The binder, an antibody Fv, covers a largely acidic patch of helix, loop and strand on a MarR family transcriptional regulator from Natrialbaceae. Every structure and outcome here is computed, not measured.

Target, possibly a single domain: MGTALVTMSSQKQRSEPRIEPIPDELDSAQAKLVYLCLEATGGATADDLGDLLAMKQLSILSLLNTLSSEDLIERRGEEYVVAN

Starting design: VH: EVQLQESGPSLVKPSQTLSLTCSVTGDSVSSGSWSWIRKFPGNKLEYMGYISYDGSTDYHPSLKSRISITRDTSKNQYYLQLNSVTTEDTATYYCASGNLRVWGAGTTVTVSS VL: DIVLTQSPATLSVTPGDSVSLSCRASQSLILALHWYQQKSHESPRLLIKYISLLHSGIPSRFSGSGSGTDFTLSINSVETEDFGMYFCQQGQGQPYTFGGGTKLEIK

Folding the sequences together gives this model.
């Protein structure tokens, strides 16, 4: 199981990030990794996720579609962010 | 290729409203997020706020009482309105994509009597 | 607000020198620390994203590193086109903020 860094929301003014438990809905290691990366970046494009995780674009887009269908993330323009 | 171009007055009197337009080409204003940034004399950059793809906005707390960012999807433009300007609002104003990767050329606005 | 403090304010070098520019954040940043270049009469240009990822089209003599509160932009063998202002920017907390900049100038 991967380790997640706590993301900051746009209105959060807390001190240090904390690792949050990975949502139970995530079954694959790659889905967990993409989710954790989105938490760590505070939001990222599919291209940046591919570069950060050394993953092919088709895999990234498939995983983003899965995460979005589970309402775990949402799209904001070209970027994806963790849903609240 | 996305391109952004600012337009508006170069001189505004104190207490008036500064109104700027950003014209977007190469992408639809309704499908992206769009920002306004300004650079003061002395090279200090300030992120002013953005308008998201769904029309929601988020503003720098120090500007919340005077700033408005809006858009017109039929013209593919978005706008900055800054009320009650003072000489401290003199700056070069930039429009930029929400991820700050594409920037306009900038427009210098002087606030002076 | 997350304050970004850049040092030095001015760095005078000869082309061919290698340099490092510092950005210190008032609180820990996980990954959303980016570097921009701005030359006279131009708009800012993204160089490095997410601490260390080189943006498309940027020469490989630019690199970024760091973690926590301390971040560095490095230029290996400065070229004449590299003179100008450099800003760090954080996208982790709202409002997004920029550092005060480092001016890279010819000695």
């Amino acid at each position: 199981m991967g380790t997640a860094l706590v993301t900051m929301s746009s209105q959060k003014q807390r001190s240090e990030p904390r690792i949050e438990p990975i949502p139970d809905e995530l079954d694959s290691a790659q889905a967990k990794l993409v989710y954790l990366c989105l938490e760590a970046t505070g939001g990222a494009t599919a291209d940046d996720l591919g570069d950060l995780l050394a993953m092919k674009q088709l895999s990234i887009l498939s995983l983003l579609n899965t995460l979005s269908s589970e309402d775990l993330i949402e799209r904001r323009g070209e970027e994806y962010v963790v849903a609240n | 290729e996305v391109q952004l171009q600012e337009s508006g007055p170069s001189l505004v009197k104190p207490s008036q409203t500064l109104s700027l337009t950003c014209s977007v080409t190469g992408d639809s204003v309704s499908s992206g997020s769009w920002s306004w940034i300004r650079k003061f004399p002395g090279n200090k950059l300030e992120y002013m706020g953005y308008i998201s793809y769904d029309g929601s906005t988020d503003y720098h707390p120090s500007l919340k009482s005077r700033i408005s960012i809006t858009r017109d999807t039929s013209k593919n433009q978005y706008y900055l309105q800054l009320n009650s300007v003072t000489t401290e609002d003199t700056a070069t104003y930039y429009c930029a994509s929400g991820n700050l990767r594409v920037w306009g050329a900038g427009t210098t606005v002087t606030v002076s009597s | 607000d997350i304050v970004l403090t850049q040092s030095p304010a001015t760095l005078s070098v000869t082309p061919g020198d290698s340099v490092s520019l510092s950005c210190r954040a008032s609180q820990s940043l996980i990954l959303a620390l980016h570097w921009y270049q701005q030359k006279s009469h131009e708009s800012p240009r993204l160089l490095i994203k997410y601490i260390s990822l080189l943006h498309s089209g940027i020469p490989s003599r630019f690199s970024g590193s760091g973690s926590g509160t301390d971040f560095t932009l490095s230029i290996n063998s400065v070229e004449t086109e590299d003179f100008g202002m450099y800003f760090c920017q954080q996208g982790q907390g709202q409002p997004y903020t920029f550092g005060g900049g480092t001016k890279l100038e010819i000695k």

Numbering is sequential along each chain. Binder residues are marked VH or VL, and unmarked residues are the target's. Each trial modifies the running best and is compared with it.

Problem: Does the VH S33Y + VH Y53S variant hold the target as well as the starting design?

Solution: Yes, it is predicted to hold even better and becomes the running best. In CDR-H1, serine only grazed R76, whereas tyrosine lies against it and hydrogen-bonds to R76 and E79. The CDR-H2 replacement gives up contact with R75 and R76. The pose shifts, and VH D27 leaves the like-charged E78. Neither replacement can take sole credit.

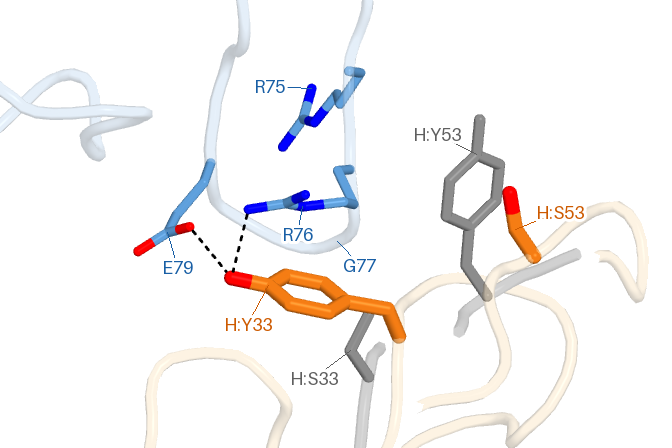
VH S33Y + VH Y53S near R75, R76 and E79, with old side chains gray, new ones orange and target residues blue. Each close-up shows one of several predicted models, with close polar atoms joined by dashes; the description keeps to bonds found in a majority of the models.

Problem: Is VH Y33F + VL A32L favourable for binding?

Solution: No, it is predicted to be very unfavourable, and no reliable pose emerges. Phenylalanine lacks the hydroxyl that bonded to R76 and E79, while leucine may crowd CDR-L1 beside A40 and T41.

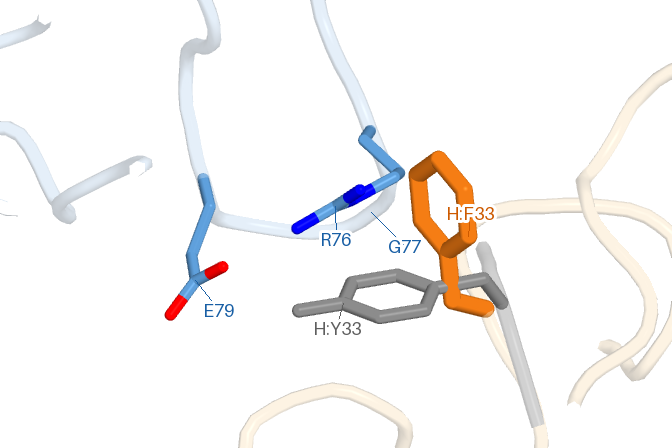
VH Y33F near R76 and E79, overlaid on the earlier pose.

Problem: What does VH Y33G + VL K49R do to affinity?

Solution: It sharply lowers predicted affinity, leaving the placement uncertain. Glycine removes the ring that rested on R76. Arginine keeps the charge of the framework lysine that paired with D48, but changes its shape. Either could be responsible.

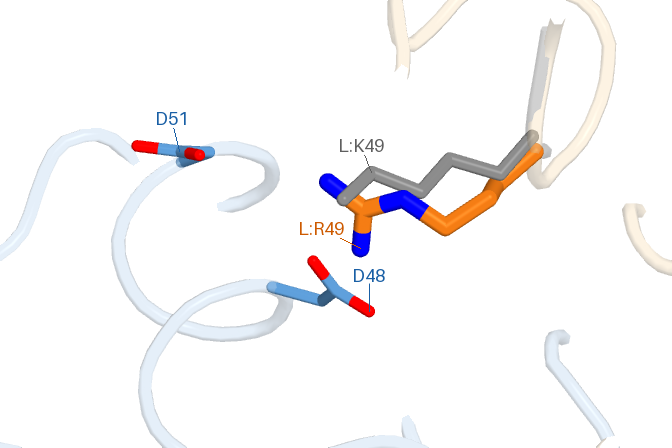
VL K49R near D48 and D51, overlaid on the earlier pose.

Problem: Does VL Y50N + VL L53W leave affinity intact?

Solution: No, predicted affinity drops steeply, with no dependable pose. In CDR-L2, tyrosine lay against T41, D48 and L52 and bonded to the G43 backbone. Asparagine probably cannot span that surface, and tryptophan may be too bulky for leucine's place against D51 and L52.

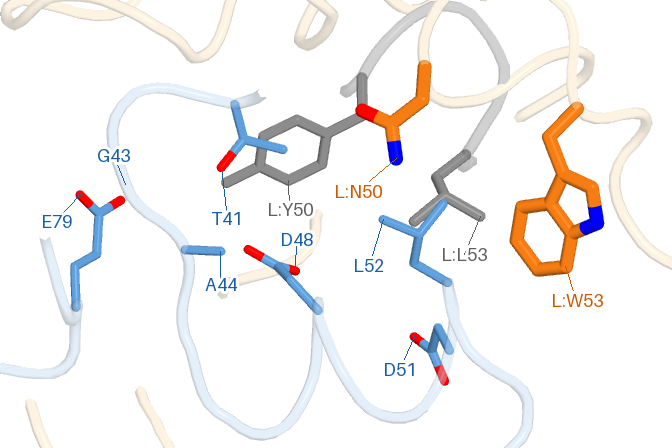
VL Y50N + VL L53W near T41, D48 and L52.

Problem: Any binding benefit from VH Y33A + VH Y50H?

Solution: None, the pair is a predicted liability. Alanine loses R76 and E79, and VH position 50 makes no lasting contact with either side chain. VL L31 also leaves A40. A new backbone hydrogen bond between VH S31 and G77 apparently does not compensate.

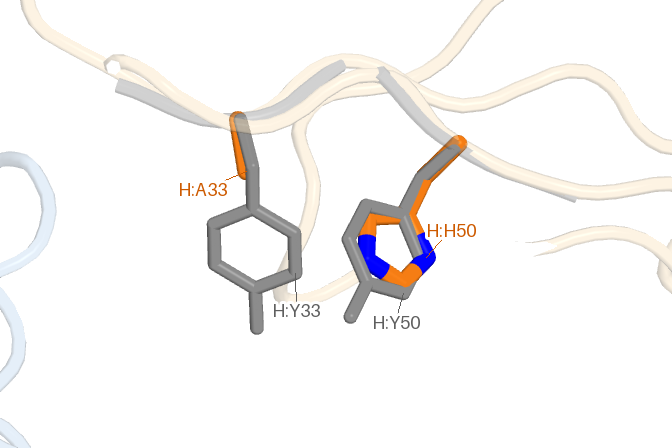
VH Y33A + VH Y50H, with the old binder overlaid on the new pose.

Problem: What happens to affinity with VH Y33Q + VL I30V?

Solution: Predicted affinity falls. Glutamine still leans on R76 but forms neither of tyrosine's hydrogen bonds. Valine preserves the contact with A40, so the lost ring and hydroxyl are the likelier cause.

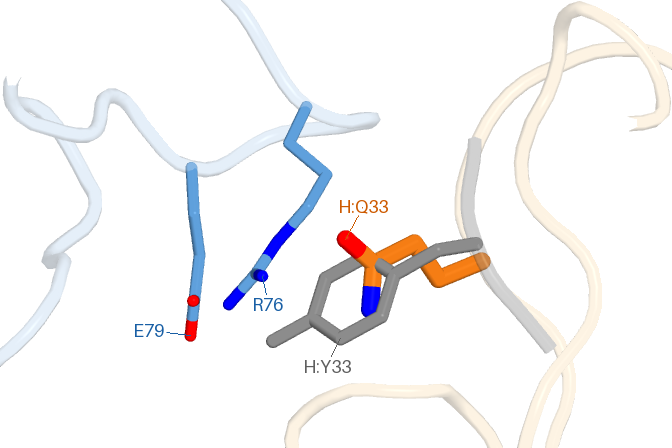
VH Y33Q near R76 and E79.

Problem: Does the VH G32N variant hold on as well as before?

Solution: Yes, and better in the prediction, so it becomes the running best. Glycine hardly reached G77, whereas asparagine settles against it. A target glycine leaves its backbone exposed, and the added CDR-H1 side chain plausibly fills the space beside it.

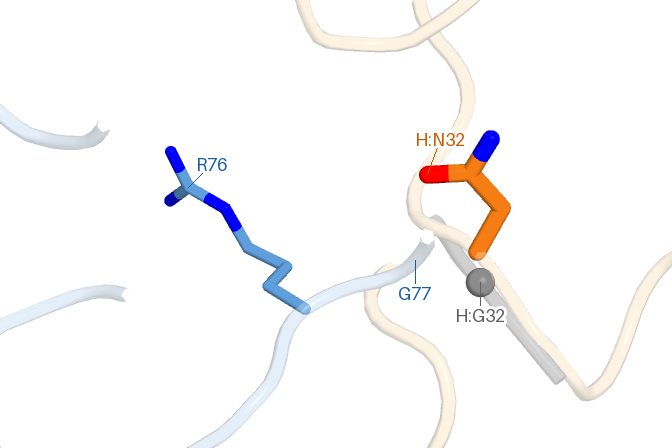
VH G32N near R76 and G77.

Problem: Would VH R101E + VL L53I be a favourable change?

Solution: No, it is computed to be strongly unfavourable. The CDR-H3 salt bridge to D48 gives way to neighbouring negative charges, the likeliest cause. Isoleucine also keeps L52 but loses D51. Extra contacts from VH Y33 to E79 and VL L31 to L52 do not rescue the pair.

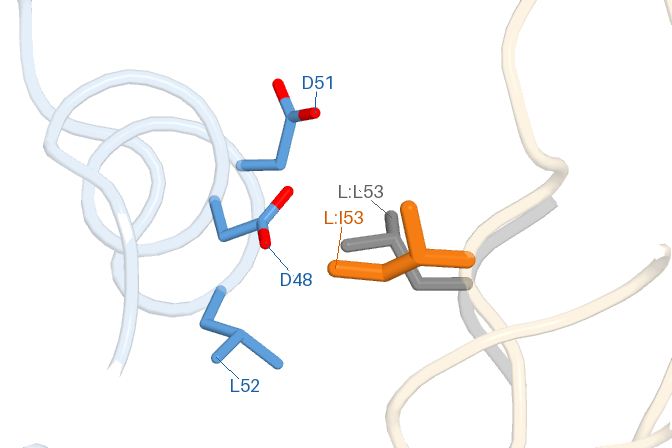
VL L53I near D51 and L52.

Problem: What does VL L53F do to affinity?

Solution: It lowers predicted affinity. Phenylalanine touches D51 and L52 as leucine did, but the pose moves and VL L31 loses A40. Although VH N99 gains a hydrogen bond to E78 and VL K49 a salt bridge to D51, the larger ring may disturb the overall fit.

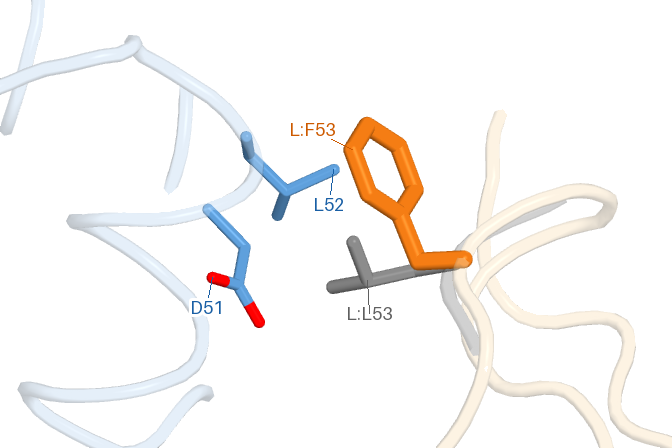
VL L53F near D51 and L52, with the old binder overlaid on the new pose.

Problem: Is affinity intact after VH N99R?

Solution: No, predicted affinity plunges, and the binder finds no convincing placement. This CDR-H3 asparagine only brushed E79. Arginine would seem to suit an acidic neighbour, but may be too long or too close to R76.

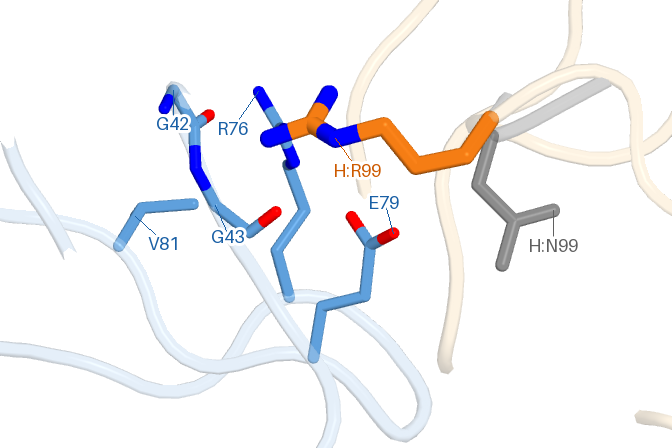
VH N99R near R76 and E79, overlaid on the earlier pose.

Problem: Does binding benefit from VH Y33P + VL L31I?

Solution: No, this is a predicted liability. Isoleucine keeps A40 and adds T41, but proline abandons R76 and E79, which probably outweighs that gain.

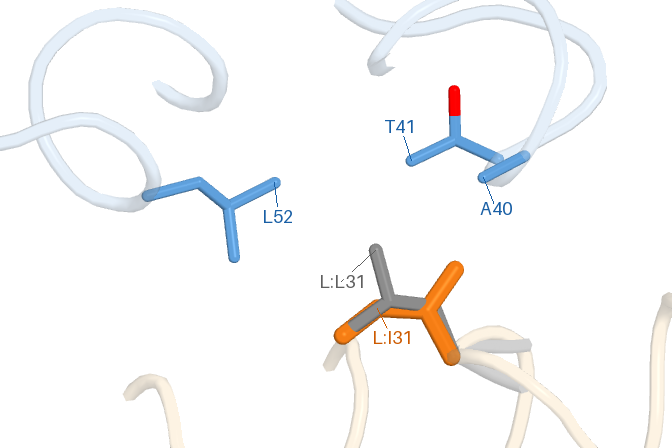
VL L31I near A40 and T41, with the old binder overlaid on the new pose.

Problem: What happens to affinity when VH Y33F + VL G91P is introduced?

Solution: Predicted affinity holds steady, and the running best stays. Phenylalanine rests on R76 and E79 without hydrogen bonds, while proline in CDR-L3 just reaches G42. New bonds from VH N32 to the E78 backbone and VH N99 to E78 may compensate. The hydroxyl seems dispensable here, casting suspicion on VL A32L in the earlier trial with phenylalanine.

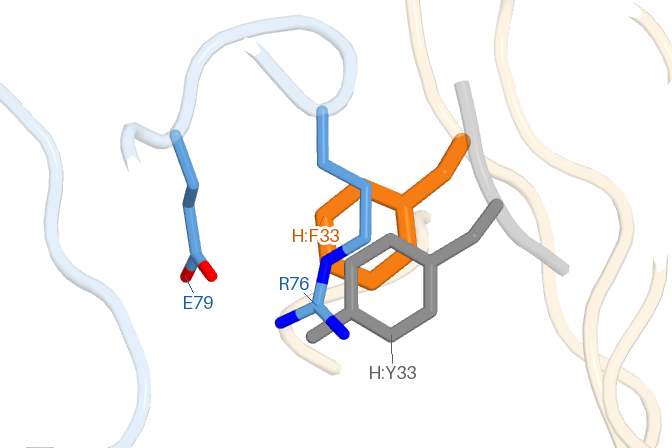
VH Y33F near R76 and E79.

Problem: Does the VL L53N variant keep its hold on the target?

Solution: No, it is predicted to hold less well. Leucine sat snugly against D51 and L52, while polar asparagine scarcely meets them. This spot appears to favour a medium-sized hydrophobic side chain.

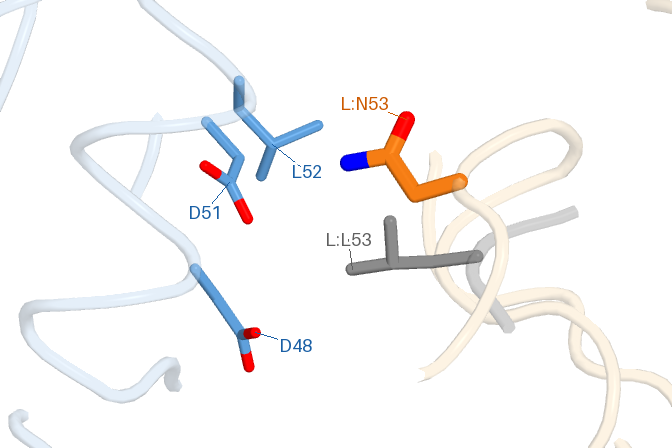
VL L53N near D51 and L52.

Problem: Is VL I30G + VL Q92R favourable?

Solution: Yes, it is predicted to be favourable and becomes the running best. Glycine gives up most of isoleucine's contact with A40, but VL L31 gains a backbone hydrogen bond there, perhaps because CDR-L1 can approach more closely. In CDR-L3, arginine bonds to the E39 backbone, where glutamine made no stable contact. VL Y50 also gains A44. The replacements' separate contributions are unknown.

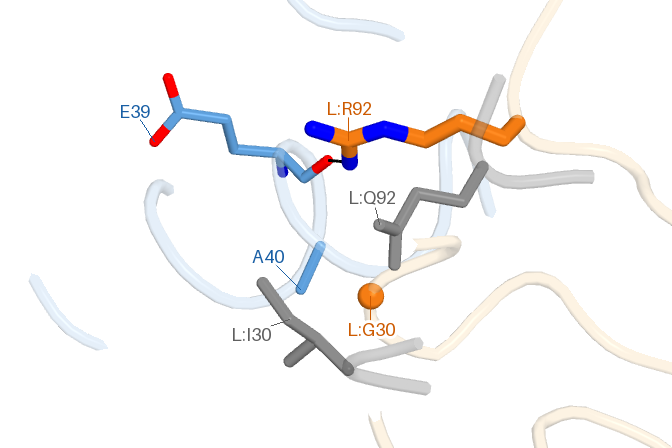
VL I30G + VL Q92R near E39 and A40.

Problem: What does VH N99Y do to affinity?

Solution: It greatly lowers predicted affinity. In the running best, asparagine bonds to E78 and lies against E79, and tyrosine keeps only the latter contact. The pose shifts and VH Y33 loses its bond to E79, although VH R101 gains a salt bridge there. As with arginine, bulk may be the trouble.

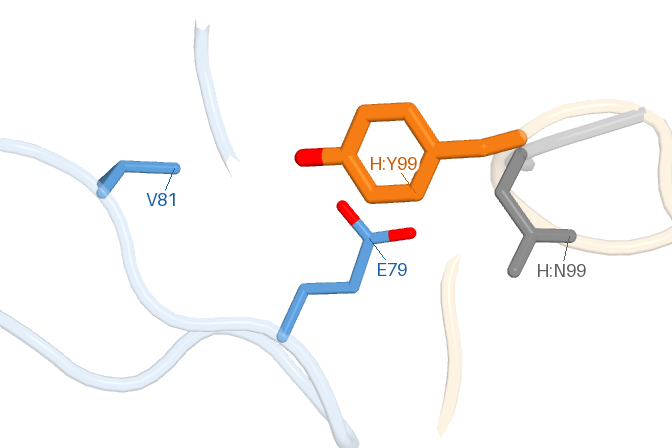
VH N99Y near E79 and V81, with the old binder overlaid on the new pose.

Problem: Does VH N99D + VL A32S preserve affinity?

Solution: No, predicted affinity drops sharply. Aspartate matches asparagine in size but loses the E78 bond and puts negative charge beside E79. Serine keeps alanine's contact with T41 and adds a bond to its backbone, so repulsion is the more plausible cause.

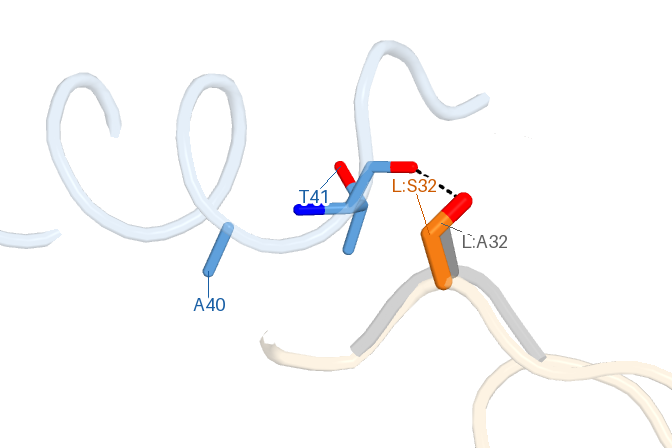
VL A32S near A40 and T41.

Problem: Any benefit from VL L31P + VL Y96R?

Solution: None, it is a serious predicted liability. Proline still touches A40 and T41 but, lacking an amide hydrogen, loses the backbone bond to A40. In CDR-L3, arginine trades tyrosine's hydrogen bond to R76 for a like charge beside it. Both may contribute.

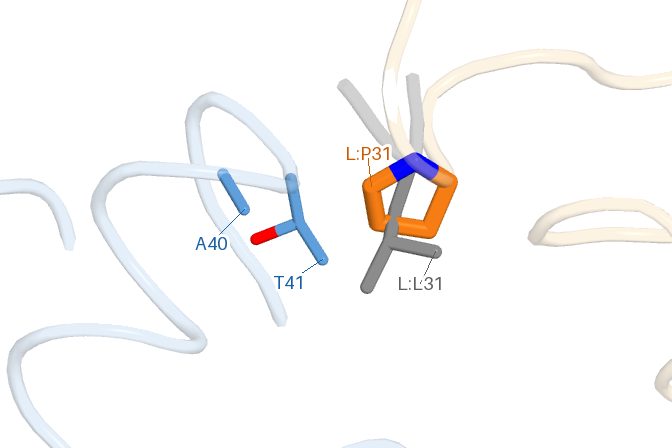
VL L31P near A40 and T41.

Problem: How does affinity respond to VH R101K + VL Q94L?

Solution: Predicted affinity is about the same, so the running best stays. Lysine maintains the salt bridge with D48, suggesting that charge matters more than shape here. Leucine gives up only a glancing contact with R76.

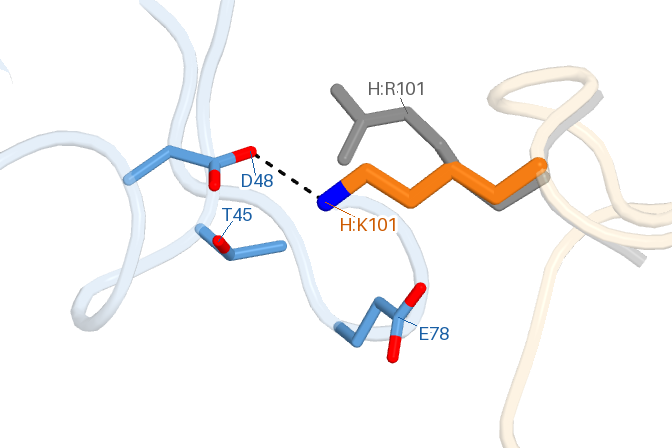
VH R101K near T45 and D48.

The overall best carries VH G32N + VH S33Y + VH Y53S + VL I30G + VL Q92R. It is predicted to bind far better than the start, with a confidently modelled interface.

Final design: VH: EVQLQESGPSLVKPSQTLSLTCSVTGDSVSSNYWSWIRKFPGNKLEYMGYISSDGSTDYHPSLKSRISITRDTSKNQYYLQLNSVTTEDTATYYCASGNLRVWGAGTTVTVSS VL: DIVLTQSPATLSVTPGDSVSLSCRASQSLGLALHWYQQKSHESPRLLIKYISLLHSGIPSRFSGSGSGTDFTLSINSVETEDFGMYFCQQGRGQPYTFGGGTKLEIK

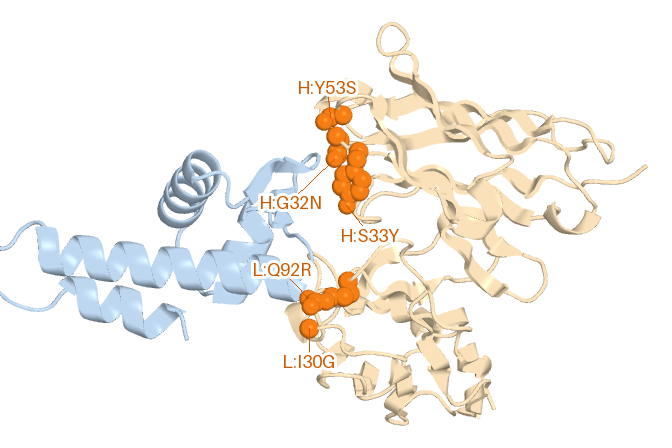
The final complex, with the target pale blue, the binder pale orange and changed side chains as orange spheres.

Along the target's stretch from R76 to E79, the predictions favor an aromatic ring at VH 33, asparagine at VH 32 against G77, and a compact, neutral, polar side chain at VH 99. VL Y96 adds a hydrogen bond to R76. Around D48, they favor positive charge at VH 101 and keeping VL K49 and VL Y50, with leucine at VL 53 against D51 and L52. Near E39 to T41, they favor glycine at VL 30 together with arginine at VL 92, a backbone free to bond at VL 31, and probably a small side chain at VL 32.

They disfavor bulk at VH 99, loss of the ring at VH 33, and a larger or polar substitute at VL 53. Like charges facing D48, E79 or R76 also look best avoided, though each was tried only alongside another replacement.